Researcher: The site on this baseplate protein, from a viral metagenome, mixes exposed hydrophobic side chains with charged residues and loop backbone. How does a small helical binder cover the greasy parts while satisfying the polar groups beside them?

The target sequence is MMTRIYVGDVGTRIEVDTGADLTEAENALLKVKVFRQEDKWTTFTAYMDWLAIVQEPPEDGVIGHVVIAGELTEPGEYSINACVNFEDGSFYTGETAKLTVSRLFE

The starting minibinder is GPNRPPGEEVSPEEVQRVKKEIRRLASRIVDLLASGRGEEPAVRAEARELRRQALEIYQRAQADPDYPARKLANLRTLKDNVEYLADVLLGLVQ

Folding the sequences together gives this model.
């Protein structure tokens, strides 16, 4: 079920499908970009990293993240890419996943 | 010295079982964070216990000469994830 996400939410669960078998993953993280157009001439952009928790079973390629305080402070479009380092030294970037974080009453 | 058969590594199935054990600890802390009850003393005590268990699992594998060395880096990452999540819940980071 997809629920609307609002500024200041905590405890929201987000899943990102990497499309890769993660059985031999050594480590991973989620790279996040926040974007919104403030007005005709002004944009907001921010970057953050989110903890990536490989979900069971790892061969399905799903990464989970639970939102903690300080992660959803800005409204806008959140673009998320999984970045995975494998035990053999290879590096993989998953497809961009998107979600929208809204202000109350908008 | 010890009379172990040569070349007897911990099986791939057992490696996955050890990793799954630590992943269950991380999943539990995720549930605790999601509950919004992180200020409750019982919840905080559970987070500390889960943190300790993850370290114990990693140390046991690290000390086992039959645990594949190439698998220790991922297990360390899994242990670090549990420690980070517990520390977030306890207010020690971020």
């Amino acid at each position: 079920m997809m629920t609307r996400i609002y500024v200041g939410d905590v405890g929201t669960r987000i899943e990102v499908d990497t499309g890769a078998d993660l059985t031999e993953a050594e480590n991973a993280l989620l790279k996040v970009k926040v974007f919104r157009q403030e007005d005709k001439w002004t944009t907001f952009t921010a970057y953050m990293d989110w903890l990536a928790i490989v979900q069971e079973p790892p061969e399905d390629g799903v990464i989970g993240h639970v939102v903690i305080a300080g992660e959803l402070t800005e409204p806008g479009e959140y673009s998320i890419n999984a970045c995975v380092n494998f035990e053999d030294g290879s590096f993989y970037t998953g497809e961009t996943a998107k979600l929208t974080v809204s202000r109350l009453f908008e | 010295g010890p009379n172990r058969p040569p070349g007897e590594e911990v099986s791939p199935e057992e490696v996955q079982r050890v990793k799954k054990e630590i992943r269950r600890l991380a999943s539990r802390i995720v549930d605790l964070l999601a509950s919004g009850r992180g200020e409750e003393p019982a919840v905080r005590a559970e987070a500390r216990e889960l943190r300790r268990q993850a370290l114990e699992i990693y140390q046991r594998a690290q000390a086992d000469p039959d645990y594949p060395a190439r698998k220790l880096a991922n297990l360390r990452t899994l242990k670090d994830n549990v420690e980070y999540l517990a520390d977030v819940l306890l207010g020690l980071v971020q």

Modeller: Its first and third helices face the site. Nothing here is measured: every structure and every effect on binding is a model's prediction.

Researcher: What does V15A do? The binder's Val15, in the first helix, has no steady contact with the target.

Modeller: Predicted affinity increases greatly, making this the best design so far. Ala15 has no steady contact either, but the binder's Lys19 gains a hydrogen bond to the backbone of target Ala25, and its Arg23 trades a salt bridge with Glu56 for bonds to the Leu22 and Thr23 backbone. Some polar contacts from the third helix are lost. The smaller residue may let the first helix settle differently.

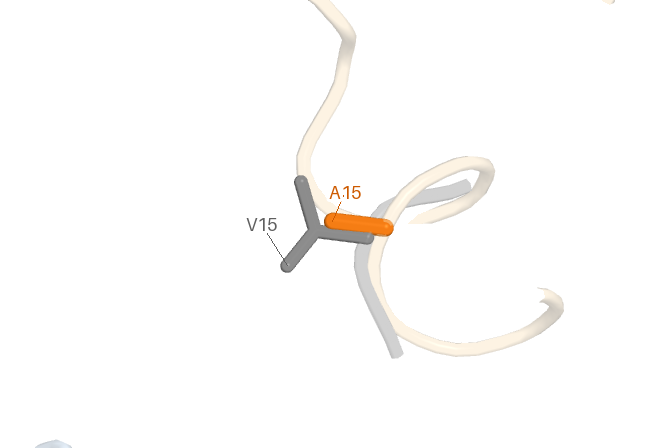
V15A, with the old binder laid onto the new pose, the old side chain gray and the new one orange; target residues, blue in close-ups, are too distant to appear. The close-ups each come from a single predicted structure, whose polar contacts are dashed; the text follows the consensus of the predictions, so the two can differ.

Researcher: And V30I/K71Q/L85A? Binder Val30 rests on target Ile53 and Val66, Lys71 pairs with Glu87, and Leu85 lies against Leu51 and Ile53.

Modeller: This variant is predicted to be strongly deleterious. It has no reliable pose to inspect. Losing a charge pair and shrinking a hydrophobic contact could both hurt, but their effects cannot be separated.

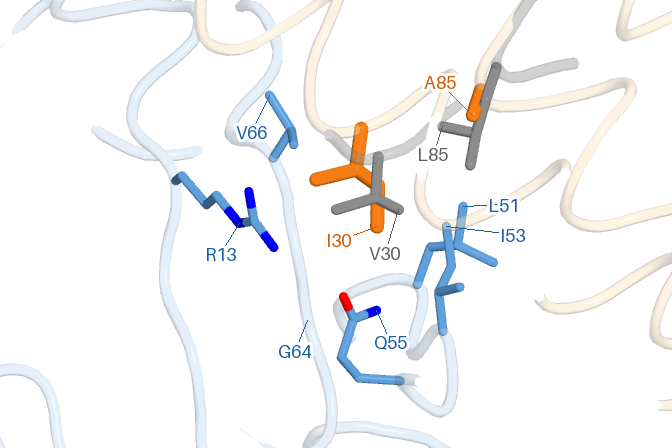
V30I and L85A near target Leu51, Ile53 and Val66.

Researcher: What about A69P/N81D/Y84F, in the third helix? Ala69 has no steady target contact, Asn81 touches target Ile53, and Tyr84 covers Leu51 and Ile68.

Modeller: The predicted effect is positive, and all three mutations carry forward. Asp81 and Phe84 keep the same partners, while Pro69 stays off the target. Phenylalanine may suit that hydrophobic surface better without a hydroxyl, but the contacts don't reveal which mutation matters.

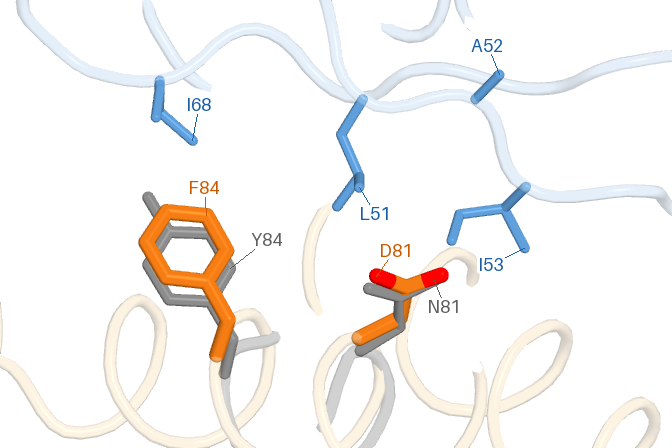
Y84F and N81D beside target Leu51, Ile53 and Ile68.

Researcher: How does Q16M/R24I/S27K fare? Binder Gln16 hydrogen-bonds to the backbone of target Thr23, Arg24 grazes Glu56, and Ser27 skims Ile53, Gln55 and Glu56.

Modeller: Predicted affinity decreases sharply. Met16 touches Thr23 without the hydrogen bond, Ile24 still only grazes Glu56, and Lys27 lands close to target Arg13. Repulsion between those positive charges is a plausible contributor, as is the lost bond.

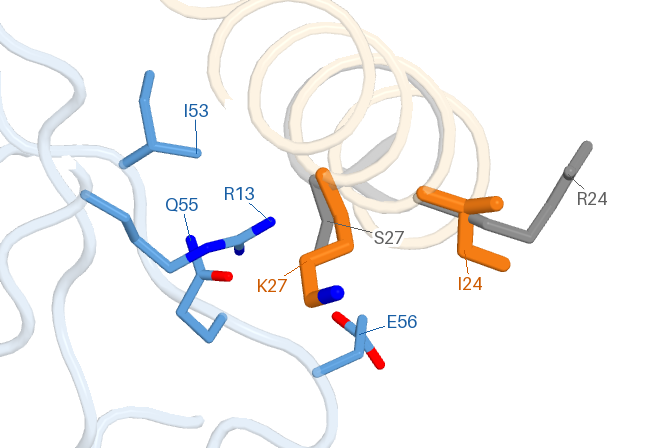
S27K and R24I with target Arg13, Gln55 and Glu56.

Researcher: Take R23N alone. The binder's Arg23 donates hydrogen bonds to the backbone of target Leu22, Thr23 and Ala25, and leans on Val54.

Modeller: It is predicted to be harmful. Asn23 bonds to the Val54 backbone instead, and binder Lys19 loses its bond to Thr23. Small gains elsewhere don't compensate. Asparagine is probably too short to reach the loop carbonyls that arginine engages.

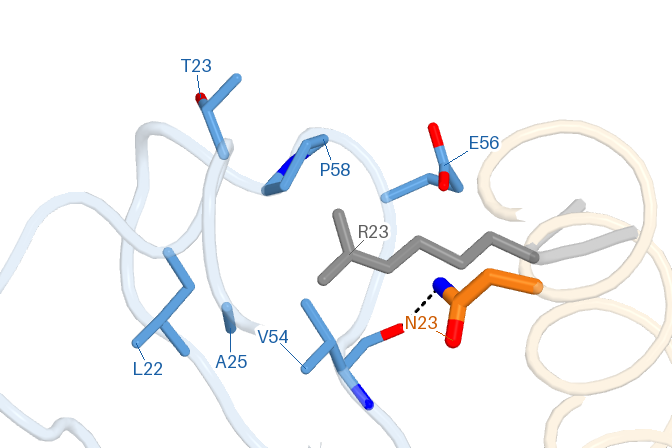
R23N among target Leu22, Thr23, Ala25 and Val54.

Researcher: What happens with Q16W/K19V/R23V? All three binder residues hydrogen-bond to the backbone around target Thr23, and Lys19 also forms a salt bridge with Glu87.

Modeller: The predicted effect is strongly negative, and the binder cannot be placed with confidence. Valine side chains cannot donate hydrogen bonds, so the hold on that loop is presumably lost, though bulky Trp16 may also interfere.

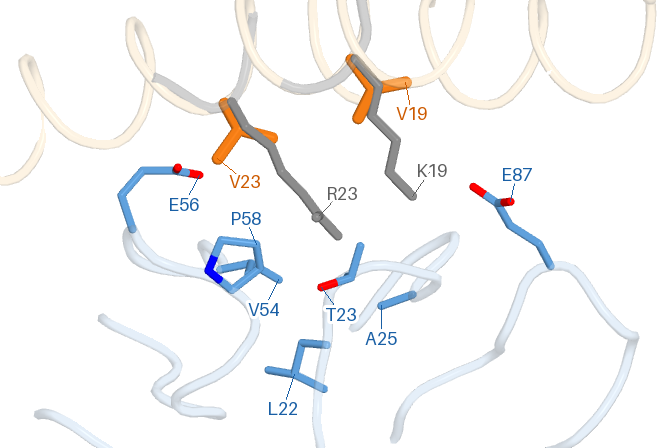
R23V and K19V, laid onto the earlier pose, near target Thr23, Ala25 and Glu87.

Researcher: And K19N/A26I/D81M? Binder Lys19 links target Thr23, Ala25 and Glu87, Ala26 just brushes Ile53, and Asp81 sits against Ile53.

Modeller: A large decrease in affinity is predicted. No dependable pose emerges. Asparagine lacks lysine's reach and charge, and two larger side chains might crowd Ile53, but either explanation is conjecture.

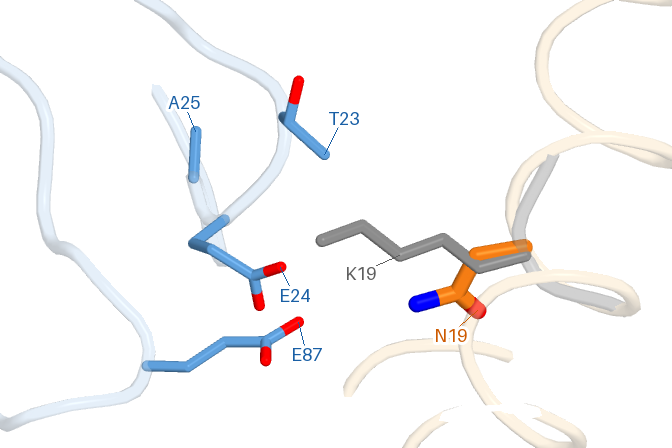
K19N, laid onto the earlier pose, beside target Thr23, Ala25 and Glu87.

Researcher: What about R23S, again replacing the arginine that bonds to the target's loop backbone and touches Val54?

Modeller: Serine is predicted to be deleterious here. It makes only glancing contact with target Glu56, while binder Ser27 picks up a hydrogen bond to that residue's backbone. As with asparagine, a short polar group seems unable to replace arginine's long reach.

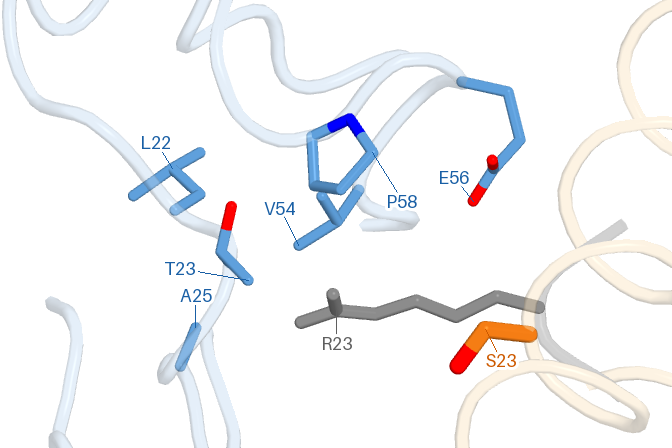
R23S with target Leu22, Thr23, Ala25 and Glu56.

Researcher: Consider R23Y/R70Q/L85V. Binder Arg23 holds that loop, Arg70 lies along target Glu26 in a salt bridge, and Leu85 covers Leu51 and Ile53.

Modeller: Predicted affinity decreases substantially. Tyr23 rests on Val54 and Pro58 without the backbone bonds, Gln70 offers Glu26 a hydrogen bond but no charge, and Val85 hardly reaches its partners. Lys19 also lets go of Thr23. The cost may well be shared.

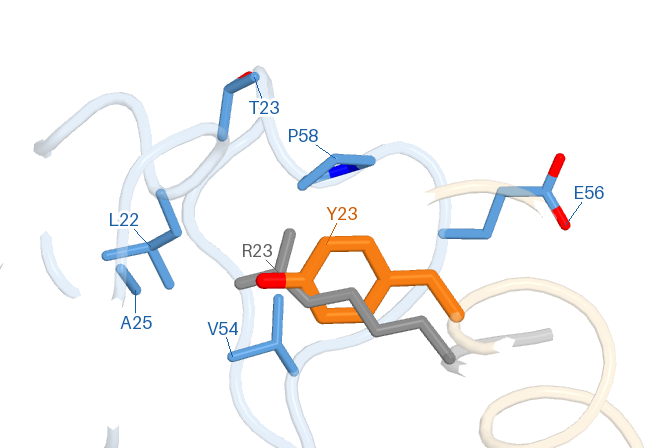
R23Y near target Thr23, Val54 and Pro58.

Researcher: What does R70H do by itself, given binder Arg70's salt bridge and packing with target Glu26?

Modeller: The predicted effect is negative. His70 keeps no steady contact with the target. Histidine is shorter and mostly uncharged at neutral pH, which suggests that Glu26 favors a long, positive partner.

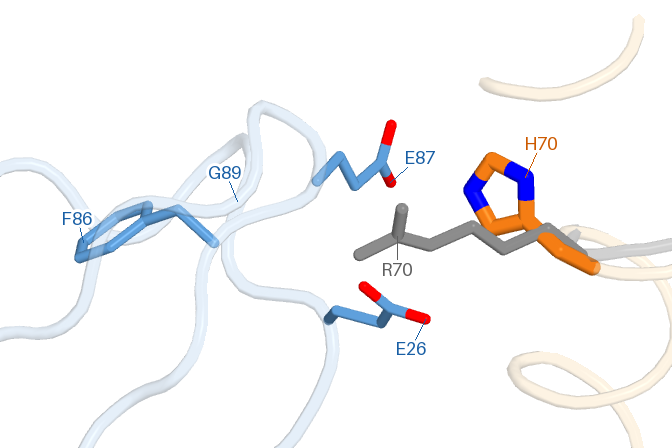
R70H with target Glu26, Phe86 and Glu87.

Researcher: And S27V? The binder's Ser27 only skims target Ile53, Gln55 and Glu56.

Modeller: This mutation is predicted to be neutral, and it isn't kept. Val27 also touches lightly, now including Val54. Binder Ala26 gains contact with Ile53 and Asp81 with Leu51, but Arg23 loses its bonds to Leu22 and Thr23. The gains and losses may cancel.

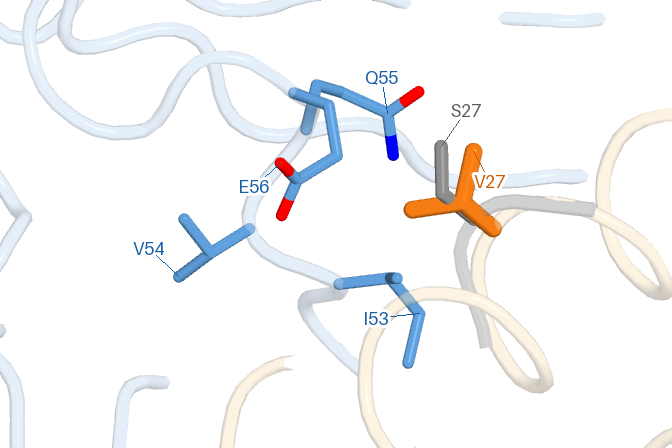
S27V beside target Ile53, Val54, Gln55 and Glu56.

Researcher: How about K19D/R23E/R70H? Binder Lys19 and Arg23 bond to the target's loop backbone, with Lys19 also pairing with Glu87, and Arg70 pairs with Glu26.

Modeller: It is predicted to be very harmful, with no trustworthy pose. Carboxylates cannot donate hydrogen bonds to backbone carbonyls and would probably be repelled by the nearby glutamates. R70H is also predicted to be harmful alone.

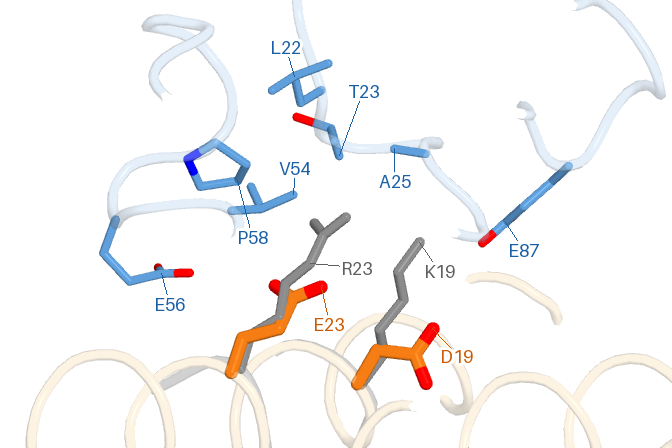
R23E and K19D, laid onto the earlier pose, near target Thr23, Glu56 and Glu87.

Researcher: What of P5L? Pro5 sits in a loop near the binder's N-terminus, without steady target contact.

Modeller: The change is predicted to be harmless but no help, so proline stays. Leu5 also makes no lasting contact, which fits a position outside the interface.

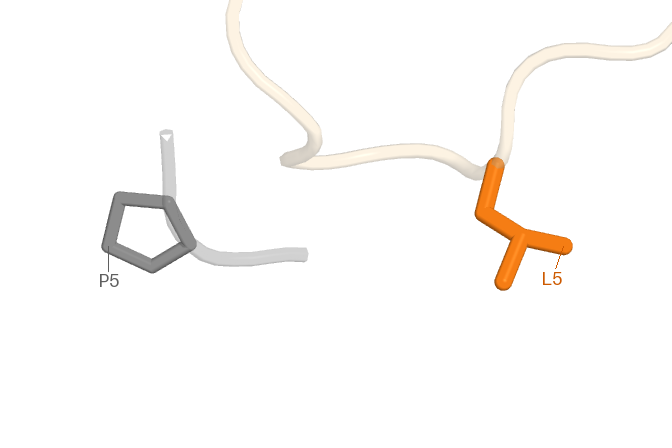
P5L, with the old binder laid onto the new pose and no target residue close enough to draw.

Researcher: And K19A/R23H/F84L? Binder Lys19 and Arg23 engage the loop around target Thr23, while Phe84 lies on Leu51 and Ile68.

Modeller: Predicted affinity decreases steeply. The pose is too uncertain to read. Shortening both basic side chains likely releases the loop, and the share due to Leu84 is unknown.

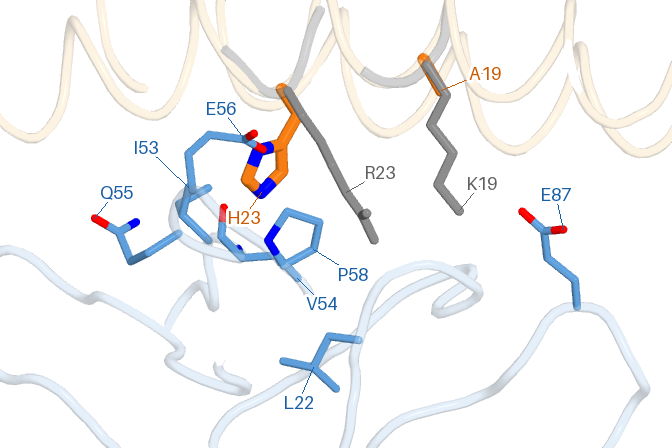
R23H and K19A, laid onto the earlier pose, near target Leu22, Val54 and Glu87.

Researcher: What does S27V/L33M/L78I give? Binder Ser27 skims the stretch around target Gln55, Leu33 touches Val66, and Leu78 has no steady target contact.

Modeller: The combination is predicted to be beneficial and becomes the best design so far. Val27 now sits against Gln55, Met33 keeps Val66, and Ile78 stays off the target. Ala26 and Asp81 gain the same contacts as with S27V alone, but Arg23 retains its bonds. Since S27V alone is predicted to be neutral, one or both companions probably contribute, perhaps by adjusting how the helices sit.

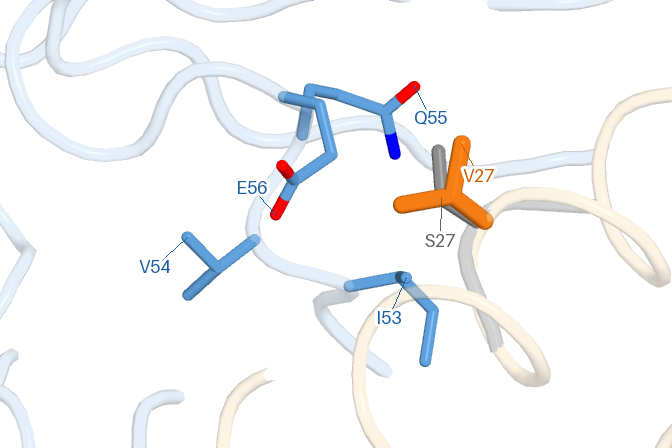
S27V with target Ile53, Gln55 and Glu56.

Researcher: And V27F/G38H/E83Q? Binder Val27 rests on target Gln55, while Gly38, in a loop, and Glu83, in the third helix, have no steady target contact.

Modeller: The predicted effect is severely negative, leaving no credible pose. Phenylalanine may be too bulky where serine and valine fit, or losing glycine may strain the binder's loop. This variant doesn't distinguish them.

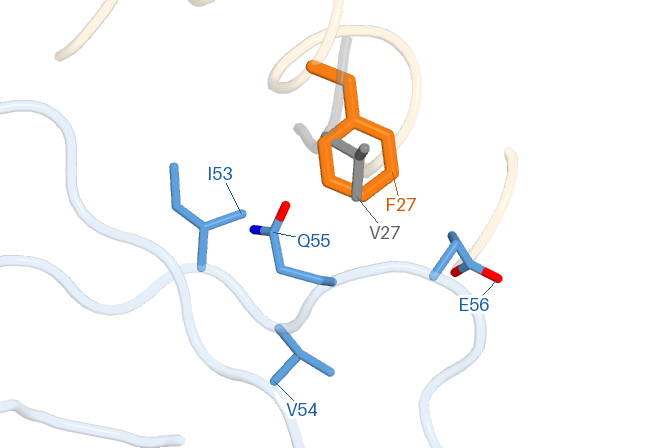
V27F beside target Ile53, Val54, Gln55 and Glu56.

Researcher: Which design comes out best overall?

Modeller: The one carrying V15A/S27V/L33M/A69P/L78I/N81D/Y84F. Its interface is confidently modelled, and its predicted affinity is far above the start's.

Its sequence is GPNRPPGEEVSPEEAQRVKKEIRRLAVRIVDLMASGRGEEPAVRAEARELRRQALEIYQRAQADPDYPPRKLANLRTIKDDVEFLADVLLGLVQ

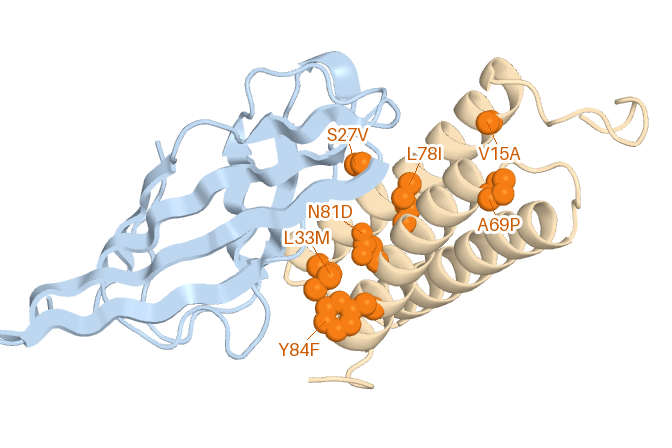
The final complex, with the target pale blue, the binder pale orange and the side chains that differ from the start as orange spheres.

Researcher: What does this target want from a binder?

Modeller: The predictions favor long, positive side chains facing its loop and glutamates. Binder Arg23 bonds to the backbone of Leu22, Thr23 and Ala25, and Arg70 pairs with Glu26; single mutations support both. Lys19 bonds to the same loop and joins Lys71 at Glu87, though neither lysine is changed alone. Binder Asp31 supplies the opposite charge for target Arg13.

They also favor hydrophobic cover, with binder Ala26, Val30 and Met33 over target Ile53 and Val66, and Phe84, Leu85 and Val88 over Leu51, Ile53 and Ile68. Small side chains suit position 27 and, away from the target, alanine is favored over valine at 15.

Avoid short replacements at 23 and 70. On the weaker evidence of combined mutations, also avoid acidic residues at 19 or 23, positive charge or bulk at 27, and a smaller side chain at 85.